Student: The target is a DUF7718 domain-containing protein from a Chloroflexota bacterium: MRHVEFRRLLEDNIALRVEFDSERGRIIHFVAQLECQFDDDETWIAVVRYDTAHGYAHRDTMHPHQREEKTRMTMQDYNEAFTMAVNDIVGRRREYYRRYETWLKK

The starting nanobody, numbered sequentially along its chain, is: QVQLQESGGGLVQAGGSLRLSCKASGITLSDYLVTWYRQAPGKERELVALIFTNGLTYTVDSVKGRFTISRDNVQNTVYLEMNNLKPEDTAVYYCNALNLGLKLDYWGQGTQVTVSS

The predicted pose of the binder on its target:
């Protein structure tokens, strides 16, 4: 079994965190998480997380003033789910940032 | 018939530079998540750098700013550019290629890097 875990900045206040284990080309479980800093706060906040924590791939949309929204991913293959998750976070990082920022002001 | 061949290792003095190559045959390496690992004697294999199929890269903190991973799709090769080498970088460096869609996982045989003080 192989383990990969890392965190890297995508922009000054936006980071991607990735963790997965794989065996013989197959992902066993993963996390892909978008983390953001808002204003001058040093705290990094999880904004979107894709993971397999409950035995299926899902996306958690974090919200500052209400319960997180859980959405099951349509693909059952973890390799496909992980690929989609990373591409979504990287491609929509600024949209997710702005959306959460808007929610914070309410 | 799939092969990953690492090359570019050797003996170098501290502060020096090397460029490792991971050249693939039998597969198109740009379809793979490619990872460089290293293993020093008596230690576990550790992640050094990786490059995703979408071009996203990562390098571990201990080599950040010194090592750069890149891909040349024409040459079907992934590189690890290593600058300002330190004795602690001494290890066998391995290339791994993972295709998530086809669930294929290949390893190279490794190339030795030795950094003398």
């Amino acid at each position: 079994m192989r383990h990969v875990e890392f965190r890297r900045l995508l922009e000054d206040n936006i980071a991607l965190r990735v963790e997965f284990d794989s065996e013989r080309g197959r992902i066993i479980h993963f996390v892909a998480q978008l983390e953001c800093q808002f204003d001058d706060d040093e705290t990094w906040i999880a904004v979107v997380r894709y993971d397999t924590a409950h035995g299926y791939a899902h996306r958690d949309t974090m919200h500052p003033h209400q319960r997180e929204e859980k959405t099951r991913m349509t693909m059952q293959d973890y390799n496909e789910a992980f690929t989609m998750a990373v591409n979504d976070i990287v491609g929509r990082r600024r949209e997710y940032y702005r959306r959460y920022e808007t929610w914070l002001k309410k | 018939q799939v092969q990953l061949q690492e090359s570019g290792g050797g003996l170098v003095q501290a502060g020096g530079s090397l460029r490792l190559s991971c050249k693939a045959s039998g597969i198109t390496l740009s379809d793979y998540l490619v990872t460089w690992y290293r293993q020093a004697p008596g230690k576990e294999r550790e992640l050094v750098a990786l490059i995703f199929t979408n071009g996203l890269t990562y390098t571990v903190d201990s080599v950040k700013g010194r090592f750069t991973i890149s891909r040349d799709n024409v040459q079907n090769t992934v590189y690890l550019e290593m600058n300002n080498l330190k004795p602690e970088d001494t290890a066998v460096y391995y290339c791994n290629a993972l295709n998530l869609g086809l669930k294929l996982d290949y390893w190279g045989q490794g190339t030795q890097v030795t950094v003398s003080s």

Tutor: All structures and binding outcomes here come from computation, not measurement.

Student: The first variant is L56E. In the binder's CDR2, Leu56 lies against the target's Arg8. What does glutamate do there?

Tutor: It is expected to hurt, and the variant has no reliable pose. Although an acid beside arginine looks attractive, leucine's nonpolar contact with the arginine's long stem may matter more.

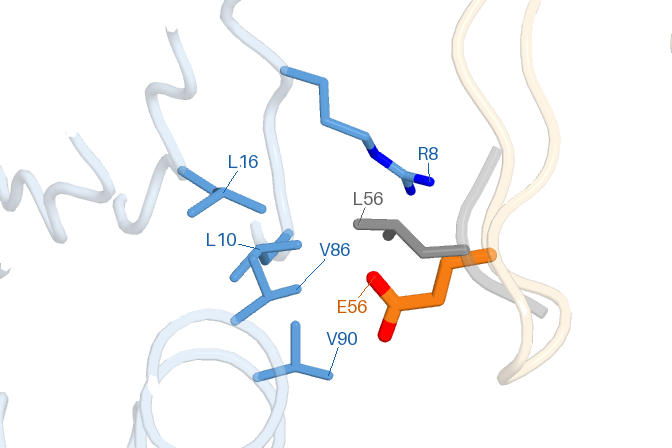
L56E overlaid on the earlier pose, with the old side chain gray, the new one orange, and target residues including Arg8 and Leu10 blue. Here and below, any dashes link polar atoms that lie close in one sampled model; the text goes by what most predictions agree on, which may be fewer bonds.

Student: What about D105R? The binder's Asp105, in CDR3, forms a salt bridge with the target's Arg2 and rests against Arg24.

Tutor: That gives a large predicted loss, with no dependable placement. Reversing the charge removes the salt bridge partner and probably brings repulsion from both arginines.

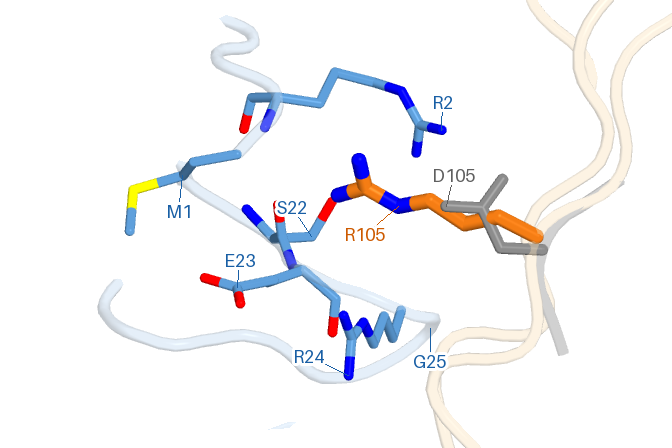
D105R superimposed on the earlier pose, with target Arg2 and Arg24.

Student: Leu100 in CDR3 nestles against the target's Ile27, Asn79 and Phe82, and has a backbone hydrogen bond to Asn79. How does L100Y fare?

Tutor: It is predicted to bind worse. Its pose is uncertain, but a long, rigid ring with a polar tip may not fit where leucine does.

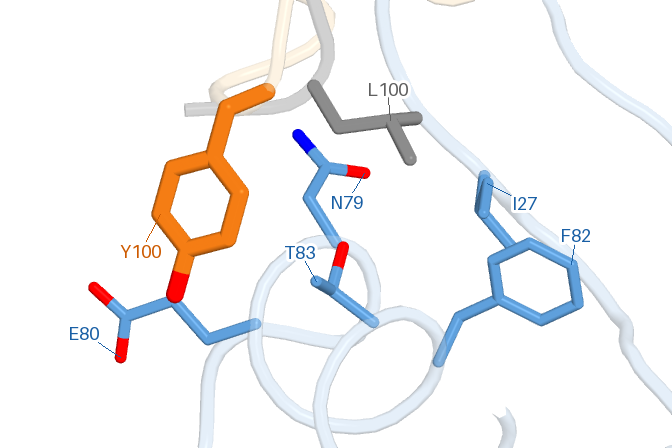
L100Y with target Ile27, Asn79 and Phe82.

Student: And L50P? The binder's Leu50, in CDR2, leans on the target's Phe6.

Tutor: Proline is predicted to impair binding, and no clear pose emerges. It likely gives up leucine's reach toward Phe6, and its lack of a backbone NH could disturb the binder's strand.

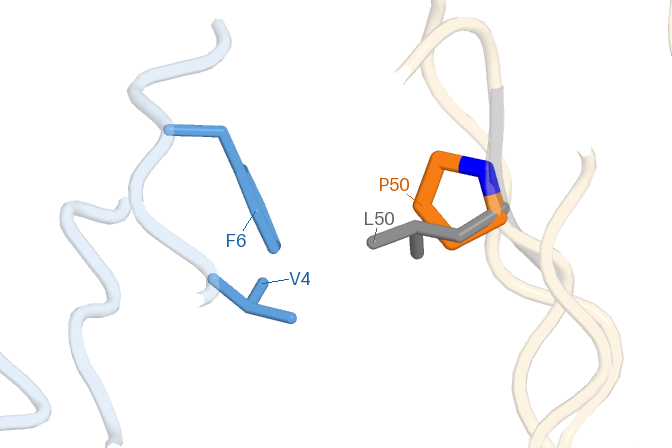
L50P laid over the earlier pose, with target Val4 and Phe6.

Student: Suppose L104F and D105Y come together in CDR3. Leu104 only grazes the target's Gly25, while Asp105 pairs with Arg2 and touches Arg24.

Tutor: The pair is expected to hurt and leaves the pose unresolved. Losing the salt bridge is a plausible cause, but the effects of the two substitutions cannot be separated.

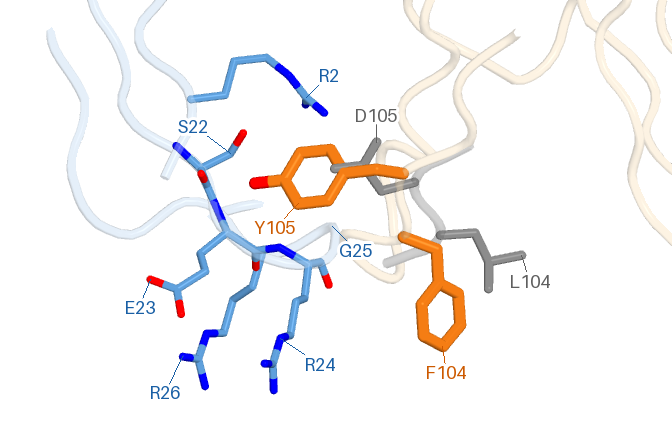
L104F and D105Y overlaid on the earlier pose, with target Arg2, Arg24 and Gly25.

Student: Would L50Y, replacing the leucine against the target's Phe6, work as an aromatic partner?

Tutor: It is a predicted loss, without a trustworthy pose. Aromatic rings can stack, but only with enough room and the right angle, which this spot may not offer.

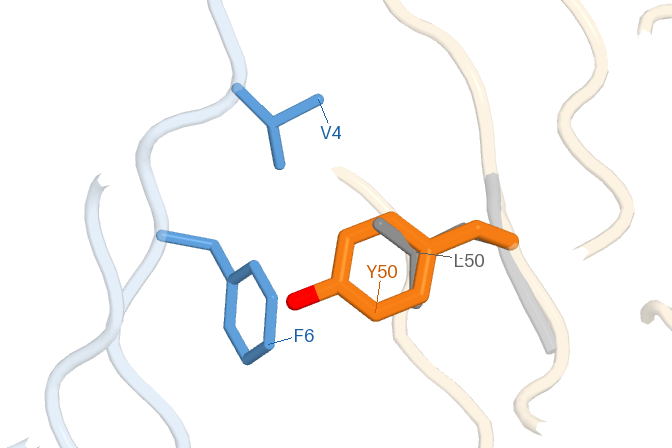
L50Y superimposed on the earlier pose, with target Val4 and Phe6.

Student: What happens with L104Q, given that Leu104 just brushes the target's Gly25?

Tutor: The variant is predicted to bind worse and cannot be placed reliably. So faint a contact does not explain the loss. Leucine might help shape the binder's CDR3 loop.

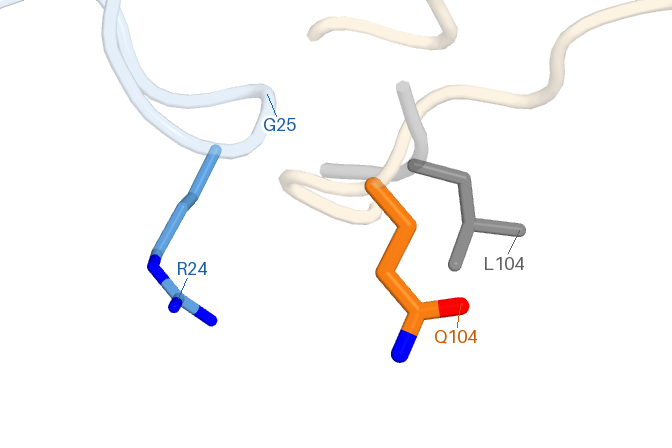
L104Q with target Arg24 and Gly25.

Student: Leu98 in CDR3 sits against the target's Phe20 and Gly25. How about L98Y?

Tutor: Tyrosine is expected to hurt. The pose is in doubt, but a larger ring could crowd a spot where leucine already reaches the target's backbone at a glycine.

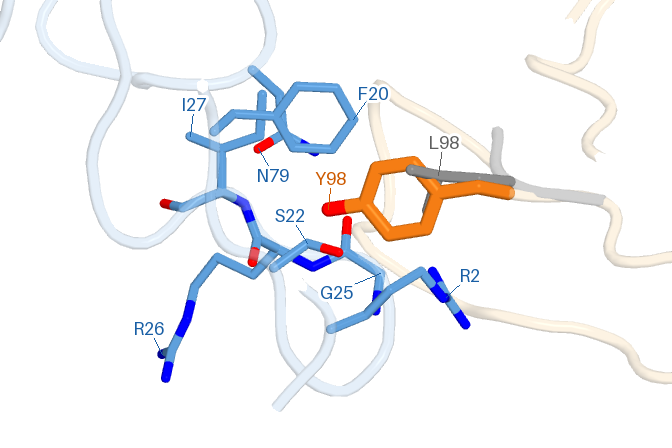
L98Y laid over the earlier pose, with target Phe20, Ser22 and Gly25.

Student: And L104Y, at the leucine that skims the target's Gly25?

Tutor: It is predicted to impair binding, again with no settled pose. Both an amide and an aromatic ring fall short here, which fits a role for leucine in supporting the loop, though the contacts cannot confirm that.

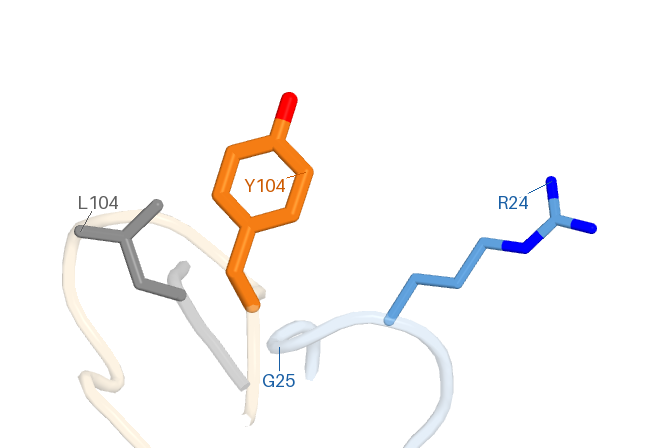
L104Y overlaid on the earlier pose, with target Arg24 and Gly25.

Student: The binder's Tyr58, in CDR2, lies along the target's Phe6 and Arg7. What does Y58K do?

Tutor: It is predicted to bind far worse, and its placement is unreliable. Lysine would bring a positive charge near the target's Arg7 and Arg8, so repulsion is a likely reason.

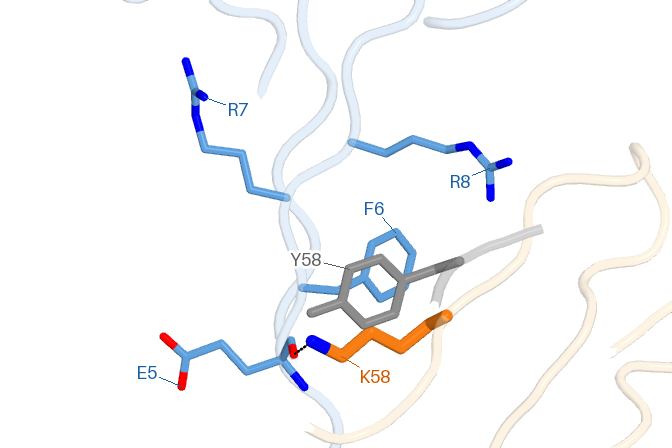
Y58K with target Phe6, Arg7 and Arg8.

Student: Asn96, at the base of CDR3, makes only glancing contact with the target's Arg2. What comes of N96S?

Tutor: A predicted gain, so this variant replaces the starting design as the incumbent. Ser96 hydrogen-bonds to Arg2, perhaps because its small hydroxyl fits where the amide does not. In the binder's framework, Leu47 now meets the target's Val4, while Tyr37 loses its contact with Arg2.

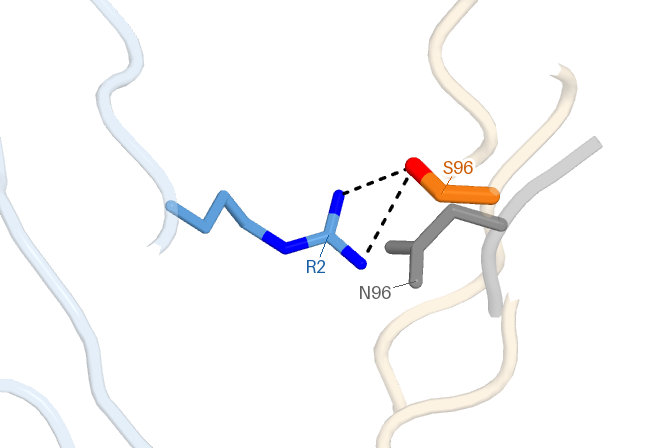
N96S with target Arg2.

Student: On that background, what about L50M, where leucine contacts the target's Phe6?

Tutor: Methionine is expected to hurt badly, and the variant has no convincing pose. The contacts don't explain so large a loss from another nonpolar residue. Since proline and tyrosine also lose, leucine's branched shape may be what counts.

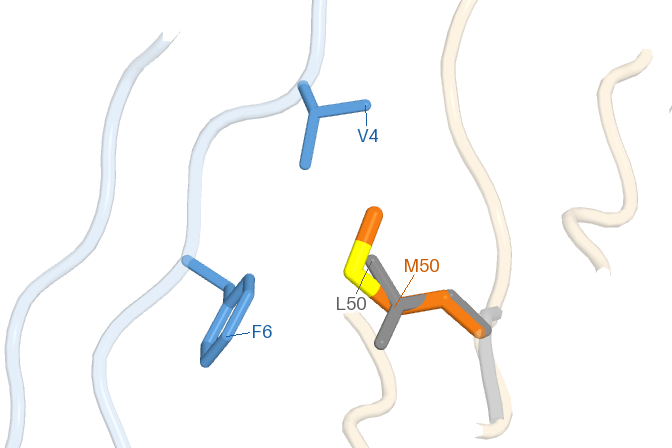
L50M superimposed on the earlier pose, with target Val4 and Phe6.

Student: Y58F removes the hydroxyl from the ring lying against the target's Phe6 and Arg7. Does it matter?

Tutor: Predicted binding is about the same, so the incumbent stays, with Tyr58. Phenylalanine touches the same residues, suggesting that the hydroxyl adds little.

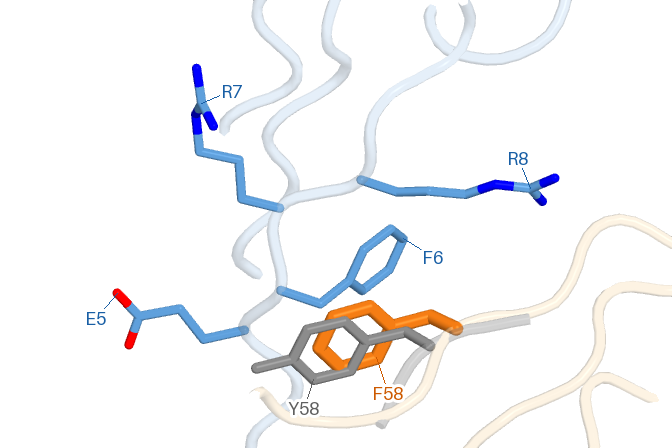
Y58F with target Phe6, Arg7 and Arg8.

Student: And S96K, replacing the serine that hydrogen-bonds to the target's Arg2?

Tutor: That is a large predicted loss, with the pose left uncertain. Lysine cannot accept a hydrogen bond from arginine, and its length and positive charge probably both work against it.

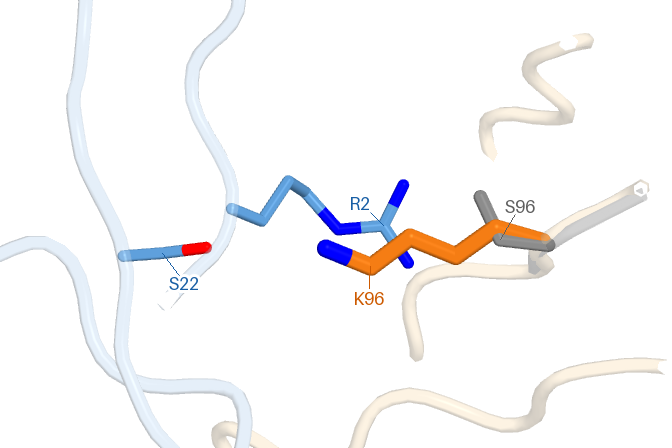
S96K laid over the earlier pose, with target Arg2 and Ser22.

Student: How does Y58D fare, swapping the ring beside the target's Phe6 and Arg7 for a short acid?

Tutor: It is predicted to improve binding greatly and becomes the incumbent, keeping Ser96. Asp58 touches Phe6 but no longer Arg7. Elsewhere, the binder's Asp105 regains contact with Arg24, and Leu33 in CDR1 leaves Phe20. Asp58 shows no salt bridge, so contacts alone don't account for the gain. Longer-range attraction to Arg7 and Arg8 would fit, since lysine here is a large predicted loss and phenylalanine is neutral.

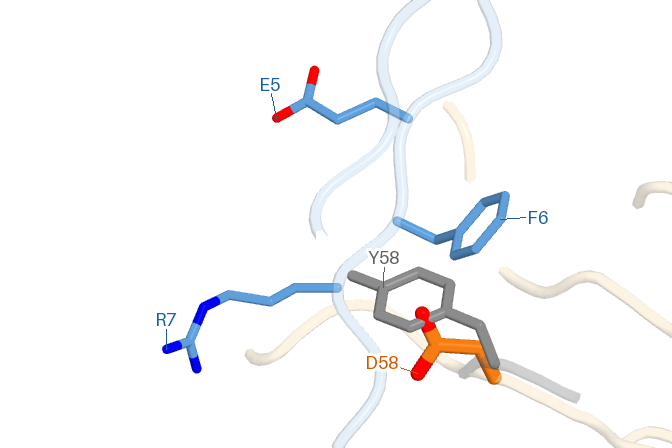
Y58D with target Glu5, Phe6 and Arg7.

Student: D105E lengthens the acid that pairs with the target's Arg2 and touches Arg24. What follows?

Tutor: It is predicted to bind worse than the incumbent. Glu105 still touches Arg24 and hydrogen-bonds to the backbone of Arg24 and Gly25, but the salt bridge to Arg2 is gone. The extra carbon seems to misplace the charge. Every substitution tried here removes that pairing, which suggests it matters.

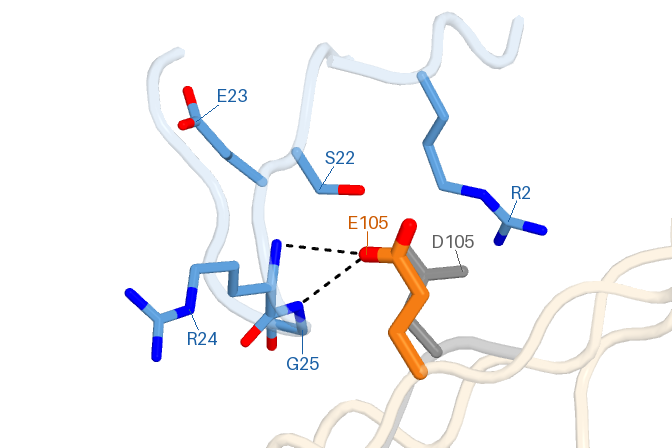
D105E with target Arg2, Arg24 and Gly25.

Student: What about D58E together with S96T? Asp58 touches the target's Phe6, and Ser96 hydrogen-bonds to Arg2.

Tutor: Together they are expected to help, and this variant becomes the incumbent. Glu58 lies against Arg8 as well as Phe6, while Thr96 keeps the hydrogen bond to Arg2. Glutamate's longer reach or threonine's more constrained side chain could contribute, but neither substitution appears alone, so neither can take the credit.

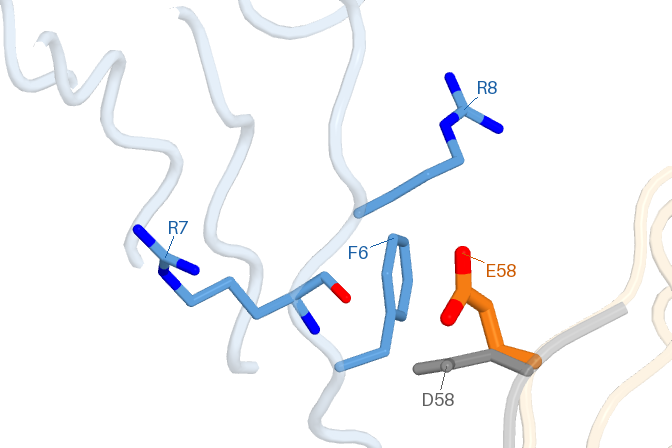
D58E with target Phe6, Arg7 and Arg8.

Student: Which design is best overall?

Tutor: That last variant, which differs from the start by Y58E and N96T. It is predicted to bind far better than the starting nanobody, and its interface is modelled with confidence. Its sequence is: QVQLQESGGGLVQAGGSLRLSCKASGITLSDYLVTWYRQAPGKERELVALIFTNGLTETVDSVKGRFTISRDNVQNTVYLEMNNLKPEDTAVYYCTALNLGLKLDYWGQGTQVTVSS

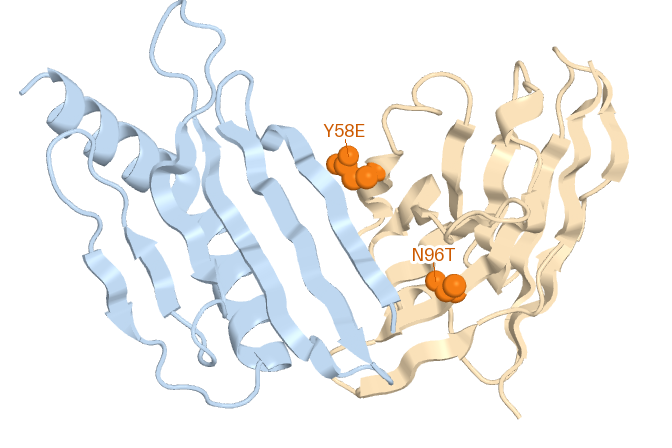
The whole final complex, with the target pale blue, the binder pale orange and the side chains that differ from the start as orange spheres.

Student: So what does this target want from a binder?

Tutor: The predictions favor acidic or small polar groups near its arginines and well-fitted nonpolar side chains over its phenylalanines.

The target's Arg2 is a hub. It suits a small hydroxyl residue, serine or threonine, at binder position 96, and aspartate in particular at 105. In the final model, the binder's Tyr37, Leu98 and Trp107 also surround it, while Tyr37 and Arg45 hydrogen-bond to the target's backbone at His3 and Met1, respectively.

Along the target strand from Val4 to Arg8, the binder's Leu47 meets Val4, Leu50 and Phe52 cover Phe6, and Leu56 lies against Arg8. An acid is favored at 58, but leucine is preferred to glutamate at 56, so being near an arginine is not enough to make an acid useful.

In CDR3, the predictions favor keeping Leu98 against the target's Phe20, Leu100 against Ile27, Asn79 and Phe82, and Leu104 despite its minimal contact. The binder's Lys103 forms a salt bridge with Asp77 but also sits near the like-charged Arg26, and no variant tests it.

They disfavor positive charge at 58, 96 and 105 most clearly, along with methionine at 50. Proline at 50, glutamine at 104 and tyrosine in place of leucine at 50, 98, 100 or 104 are also expected to hurt, though uncertain poses leave the reasons tentative.